Substitutions in a minibinder against a flavodoxin-like protein

An aspartate flanked by other acidic residues marks a loop on the target, a flavodoxin-like fold domain-containing protein from Betaproteobacteria. A helical minibinder of 94 residues was modelled against this site. All structures and binding effects described here were computed, and none was measured.

Target sequence: MLIVHAHPRPSQSRVVKDLLSVLQARPGAEVRSLYQLYPDFDIDVEAEQQALLRAQHIVWLTPVYWYSVPALMKHWIDQVLAHGWAYGHGGEALKGKACWWVASAGGSRPEYTPEGTHKRPFADYVTPIENTARFCGMQWFRPFVVHGGHAIAPQALGDLCASLEQQCEAFEGVQAQGVTAS

Starting binder: SLARHRRYAEFGPARVRQNPDNPEYLTRILGIGFQERQERVGEKYGDPELLRLVAEIKREGVAEMLKDFDAFEALLRRIGAEVSRLAEAEERAR

The predicted pose of the binder on its target:
Amino acid sequence: MLIVHAHPRPSQSRVVKDLLSVLQARPGAEVRSLYQLYPDFDIDVEAEQQALLRAQHIVWLTPVYWYSVPALMKHWIDQVLAHGWAYGHGGEALKGKACWWVASAGGSRPEYTPEGTHKRPFADYVTPIENTARFCGMQWFRPFVVHGGHAIAPQALGDLCASLEQQCEAFEGVQAQGVTAS
Amino acid sequence: SLARHRRYAEFGPARVRQNPDNPEYLTRILGIGFQERQERVGEKYGDPELLRLVAEIKREGVAEMLKDFDAFEALLRRIGAEVSRLAEAEERAR
């Protein structure tokens, strides 16, 4: 399992820190902390592509920023998921791999309703990120989203981390059957 | 190419020299990402001196090495010199 981790201020987020600890404890887990690796936004595309090639299970671990991912995660997507490598003619490097967005949203779940601040269910904001993964030929696993991360109680966070750990087994069980006619 | 890695490696000494009062910034910018990039060059091009220099930074840590700015700057210049030598050799092989 490869965890592409993107948080600009990881010491300031208990939620993402705890989620990372659960994911990182998986046997054979590899973590690439983008803001730690590339504080100047100068991504080593070859190194990132080699990390992706070694993995069948790819996790994107981020806070939700402006209904999306942090800037360096988007930059990673733009630079690393290159034409002729991840998509387009000959771009089959990611085909059949599994992709999972694990996210922390500051807003509570009721805010993502017609009656809430954001007016739409959170699932409506997932679509562009899901389509990115699917366009590269990856299998999309339903996102794990922690809502209300600014005010979450320690017990509730502990319960969510236990749930994430259980879902890691399901995610790691996603097979690359879509790559071949098997 | 080695040209990009050469430019990246050459920024190390300049950053130390220009930021003497900001050890948190220097620890971040010369941290895991910088070290991994130089290590990959040393592995790919078979340069054991470059690998030894990077291993010294990884063992000691940037925060500890910053206690002697002149020594750390000199070490970073040696890394840059190894990458520059590899880049020049690659150009001549064409």

That aspartate, target D42, initially formed salt bridges with binder R4 and R37. Binder R28 and I29 lay against target P39 and D40, while I32, E36 and R40 reached neighbouring parts of the site. Each round altered the template, meaning the best design so far, and was compared with it.

Round 1 tried R40Y in the binder's third helix, and predicted binding was weaker. The arginine had formed salt bridges with target D44 and E46 and rested against A47. The variant could not be placed reliably, probably because a neutral ring cannot replace a positive charge between carboxylates.

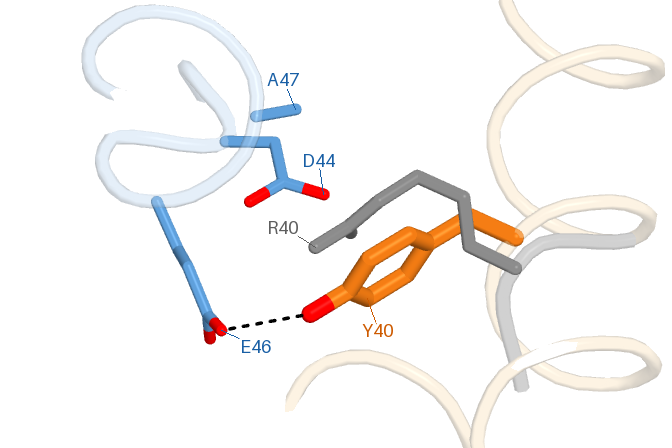
R40Y beside target D44, E46 and A47, with the old side chain gray, the new one orange and target residues blue. Only one of the repeated predictions is pictured each time, with dashes for its possible hydrogen bonds; the text counts only contacts that most of the models share.

In round 2, E36H/K44L ranked lower. Both positions lie on the third helix, where E36 had paired with target R32 and K44 had grazed target E46. No dependable binding arrangement emerged. Each substitution removed a charge complementary to its neighbour on the target, so either could have been responsible.

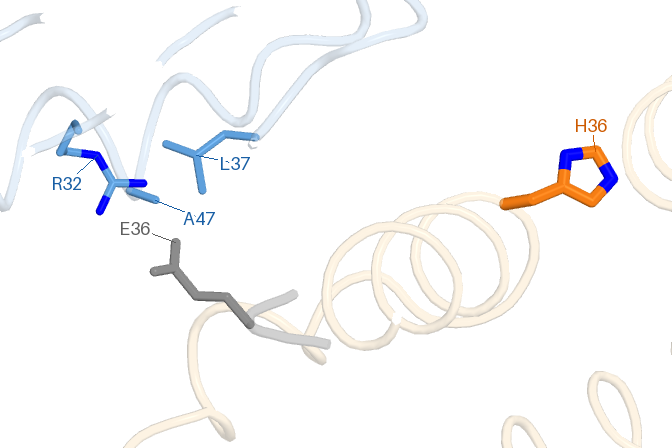
E36H near target R32, L37 and A47, with the variant overlaid on the template's pose.

R40W, in round 3, made the design less likely to bind, by the model. Tryptophan offers a broad surface but cannot reproduce arginine's salt bridges to target D44 and E46, and the binder's placement became uncertain. Together with the tyrosine result, this suggested that position 40 needs charge more than aromatic bulk.

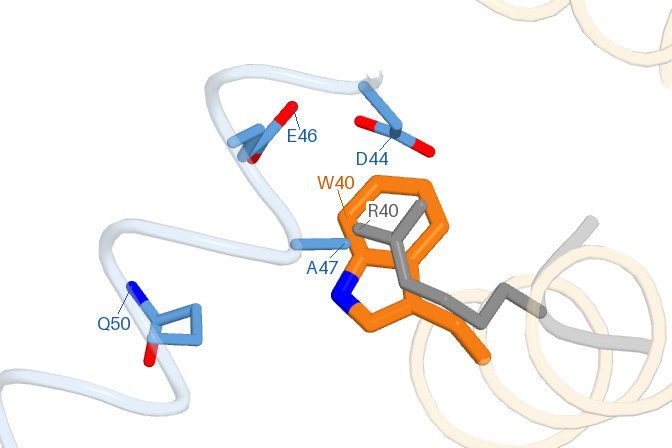
R40W with target D44, E46, A47 and Q50.

Round 4 introduced G80A in the sixth helix, which was predicted to improve binding. Neither residue kept up any contact with the target, although binder R37 gained packing against target D44. Alanine favors a helix more than glycine does, so it may have steadied the fold and helped indirectly. G80A joined the template.

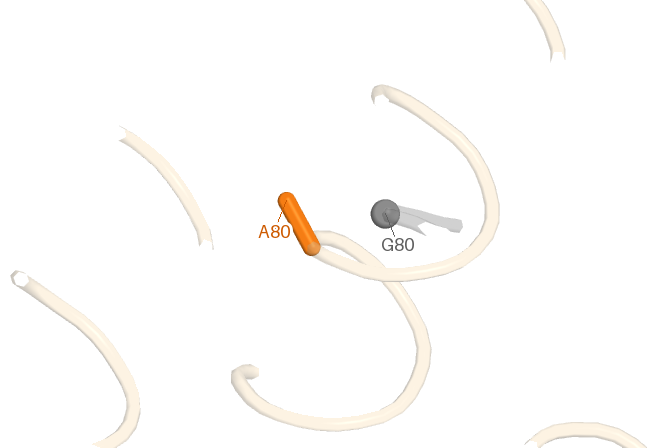
G80A, with no target residue near enough to draw.

With F11R/I32E in round 5, the modelled interaction became much stronger. On the first helix, F11 had made no lasting target contact, whereas R11 formed a salt bridge with target D42. On the third, I32 had packed against target Q36, while E32 hydrogen-bonded to it and leaned on L37. Extra positive charge at the acidic loop was a plausible cause, but this round could not separate the substitutions. Both were carried forward.

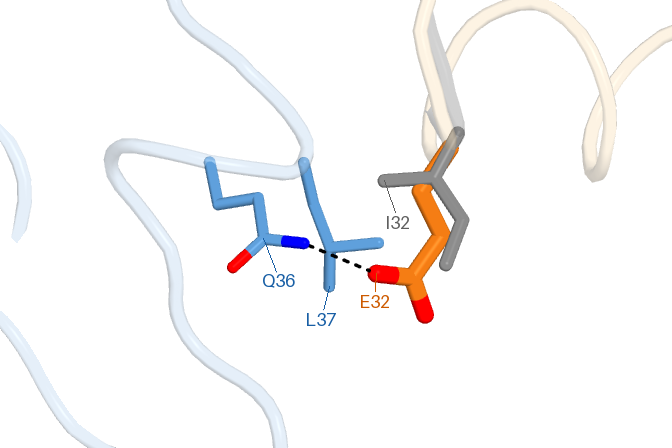
I32E beside target Q36 and L37.

Round 6 placed G12A in the first helix, and the design ranked lower. Position 12 had no consistent target contact before or after, so the contacts did not explain the result. The same exchange had helped at position 80, a reminder that its effect depends on its surroundings. Glycine stayed.

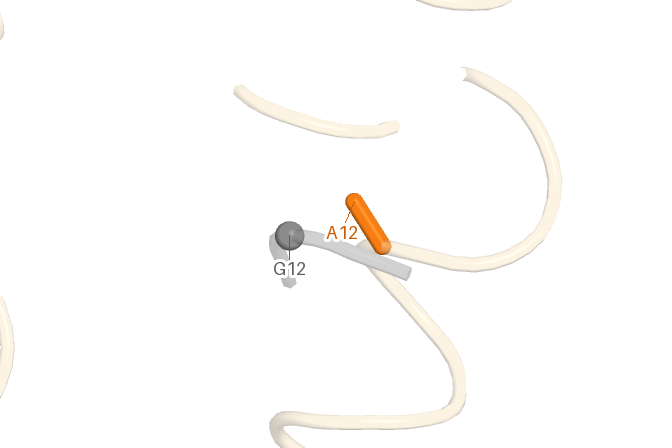
G12A, with no target residue within drawing range.

Y8H/E32S followed in round 7, and predicted binding was far weaker. Binder Y8, on the first helix, had lain against target D42, and E32 had engaged target Q36 and L37. The model found no convincing position for the variant. Both replacements are smaller and may have fallen short of those partners.

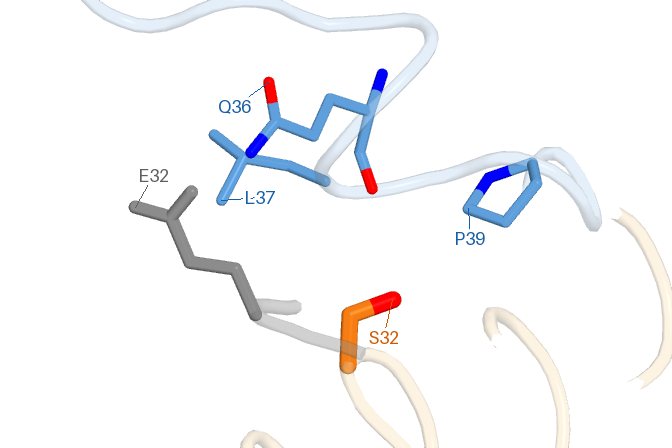
E32S near target Q36, L37 and P39, with the variant superimposed on the template's pose.

Round 8 combined R28T/E32W and ranked far lower. R28, on the binder's second helix, had packed against target P39, and E32 had supplied the hydrogen bond to target Q36. Threonine lacks arginine's reach and tryptophan may have crowded the interface, but without a trustworthy model of the complex both explanations remained tentative.

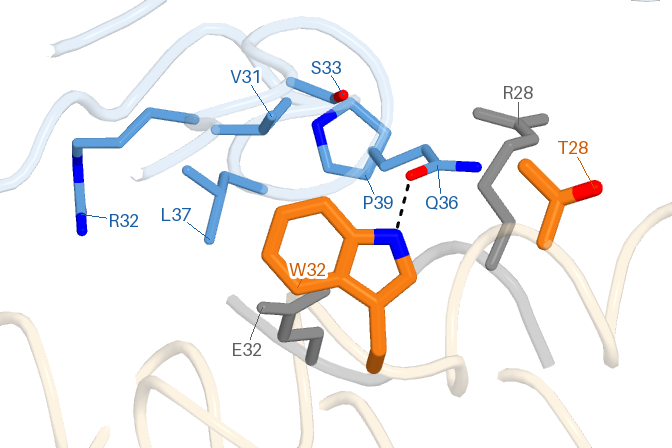
R28T/E32W among target V31, R32, S33, Q36, L37 and P39.

In round 9, I29L/E32P was predicted to impair binding. I29, on the second helix, had touched target P39 and D40, and leucine kept only D40. P32 packed against target Q36 but gave up the hydrogen bond and the contact with L37. Leucine's different branching may fit the loop less closely, and proline may also have constrained the binder's backbone.

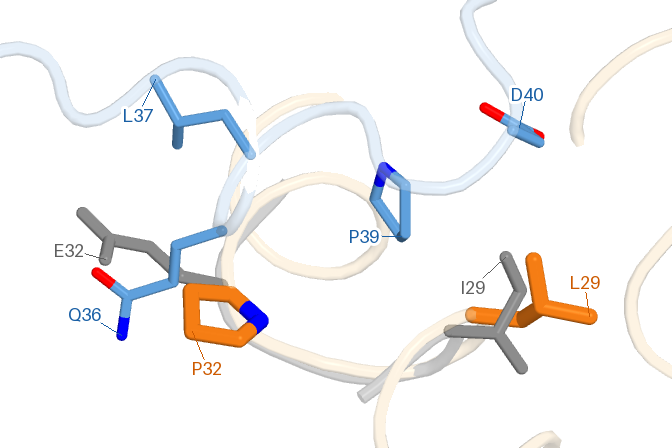
I29L/E32P with target Q36, L37, P39 and D40.

R37Q, alone in round 10, left the design much less likely to bind, by the model. From the third helix, R37 had hydrogen-bonded to the backbone of target D42, formed salt bridges with D42 and D44, and packed against D44. The glutamine variant had no reliable placement. Glutamine can still donate hydrogen bonds, so the loss pointed to arginine's charge and length.

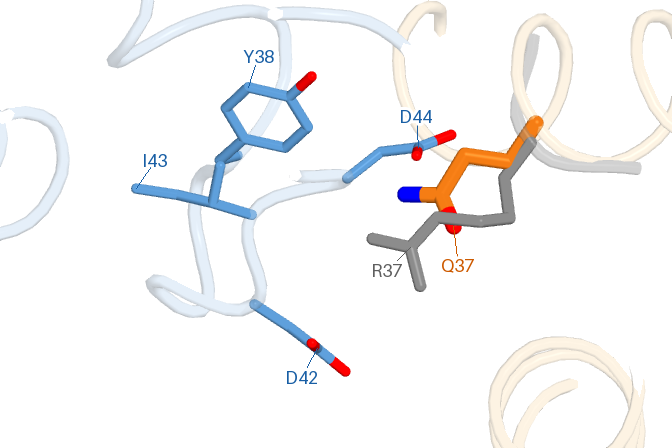
R37Q beside target Y38, D42, I43 and D44.

Round 11 tested R11Y/R28M, and the modelled interaction weakened sharply. In the template, R11 had paired with target D42 and R28 had rested on target P39; how the variant would sit was unclear. Removing positive charge opposite an acidic loop was probably costly, though the cost could not be assigned to either position.

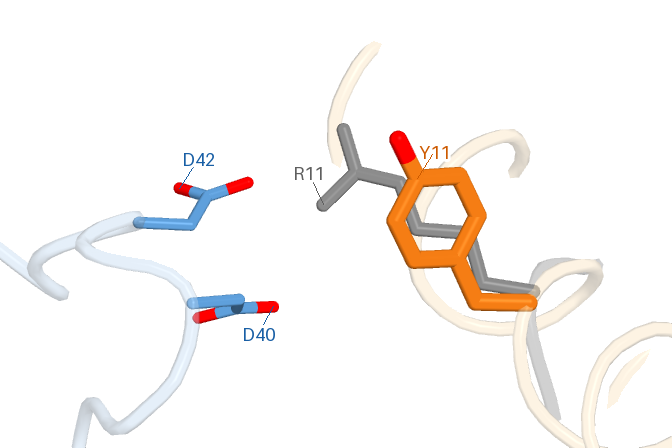
R11Y near target D40 and D42, with the variant laid over the template's pose.

For E32I/S84A, in round 12, predicted binding was stronger. The restored isoleucine packed against target Q36, replacing glutamate's hydrogen bond to Q36 and contact with L37. Position 84, on the sixth helix, had no stable target contact in either form, though alanine may have supported the helix. Either substitution could have helped, and the result hinted that F11R had driven the gain in round 5. Both new substitutions entered the template.

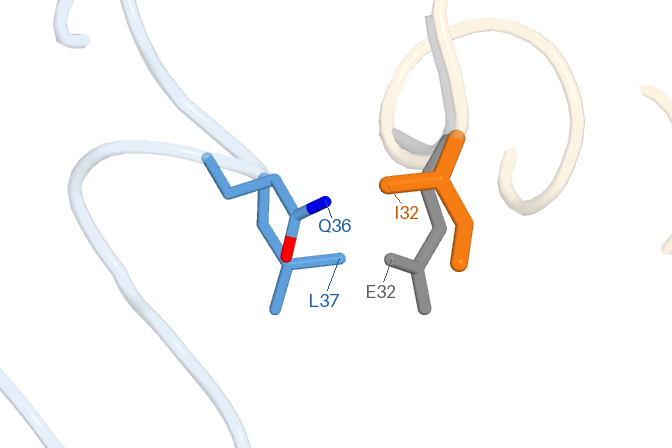
E32I beside target Q36 and L37.

Round 13 brought R28W/G33S, which was predicted to impair binding severely. R28 had lain against target P39, while G33, on the third helix, had only brushed target Q36 and L37. The variant took up no well-defined position. A bulky ring at 28, or any side chain at 33, may have obstructed a close approach.

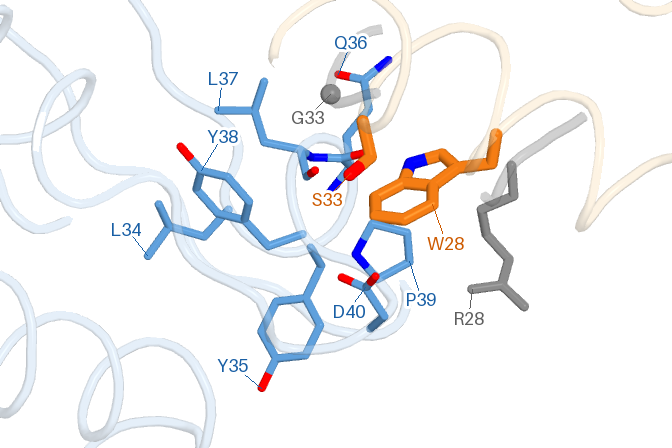
R28W/G33S with target L34, Y35, Q36, L37, Y38, P39 and D40, the variant overlaid on the template's pose.

In round 14, Y8I/I29L ranked far below the template. I8 still packed against target D42, as tyrosine had, while L29 kept target P39 but lost D40. Binder R37, although unchanged, lost its salt bridges to target D42 and D44. Altered packing seems to have disturbed the charge pairing nearby, which shows why contacts beyond the substituted positions deserve a look.

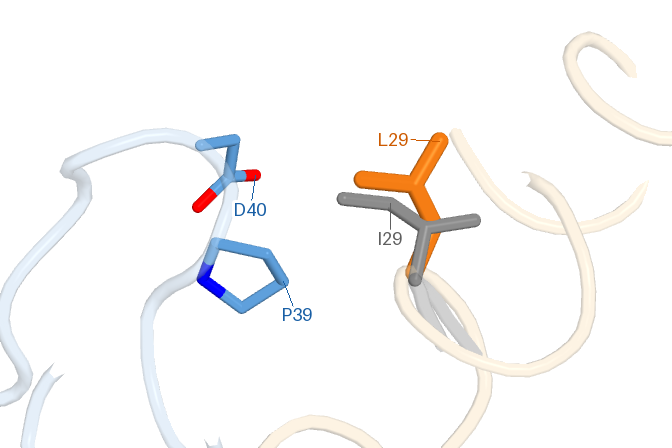
I29L beside target P39 and D40.

R77E, in round 15, left predicted binding about the same. Neither side chain at this sixth-helix position held a contact with the target, which probably explains why even a charge reversal made little difference. The template kept R77.

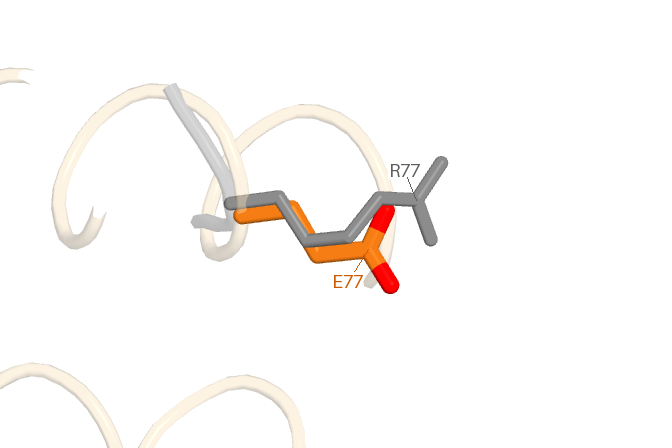
R77E, with no target residue close enough to show.

Round 16 paired I32V/R37H, and the modelled interaction became far weaker. Valine preserved isoleucine's packing against target Q36. Histidine, however, made only a hydrogen bond to target D44, where arginine had held both D42 and D44 through salt bridges. Shorter and mostly neutral, H37 was the likelier cause, in line with R37Q.

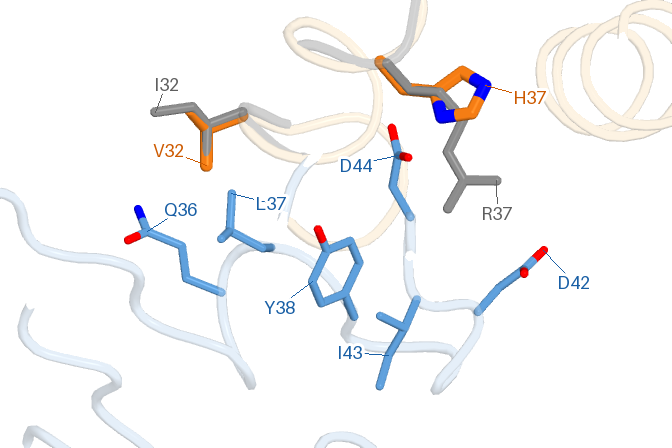
I32V/R37H with target Q36, L37, Y38, D42, I43 and D44.

The best design overall was the template from round 12. It differed from the start by F11R/G80A/S84A, and its predicted binding was far stronger, with a confidently modelled interface.

Final binder: SLARHRRYAERGPARVRQNPDNPEYLTRILGIGFQERQERVGEKYGDPELLRLVAEIKREGVAEMLKDFDAFEALLRRIAAEVARLAEAEERAR

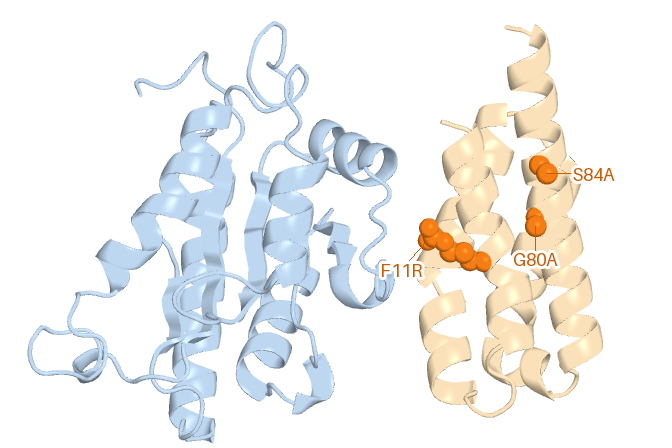
The whole final complex, with the target pale blue, the binder pale orange and the side chains of F11R/G80A/S84A as orange spheres.

For this target, the predictions favored long, positively charged side chains facing the acidic stretch from D40 to E46. The clearest cases were binder R37, against target D42 and D44, and binder R40, against D44 and E46. In the final model, binder R11 also bridged to target D40 and D42, binder R15 to D40, and binder K44 to E46, while the acidic binder E36 answered target R32.

Around these charges, the preferred packing placed binder Y8 on target D42, R28 on P39, I29 on P39 and D40, and I32 on Q36, although these positions were only varied in combinations. Away from the interface, the best design had alanine at 80 and 84 and glycine at 12. The predictions argued against aromatic residues at 40 and shorter, neutral ones at 37 and, less certainly, against leucine at 29, a side chain at 33, or giving up arginine at 11 or 28.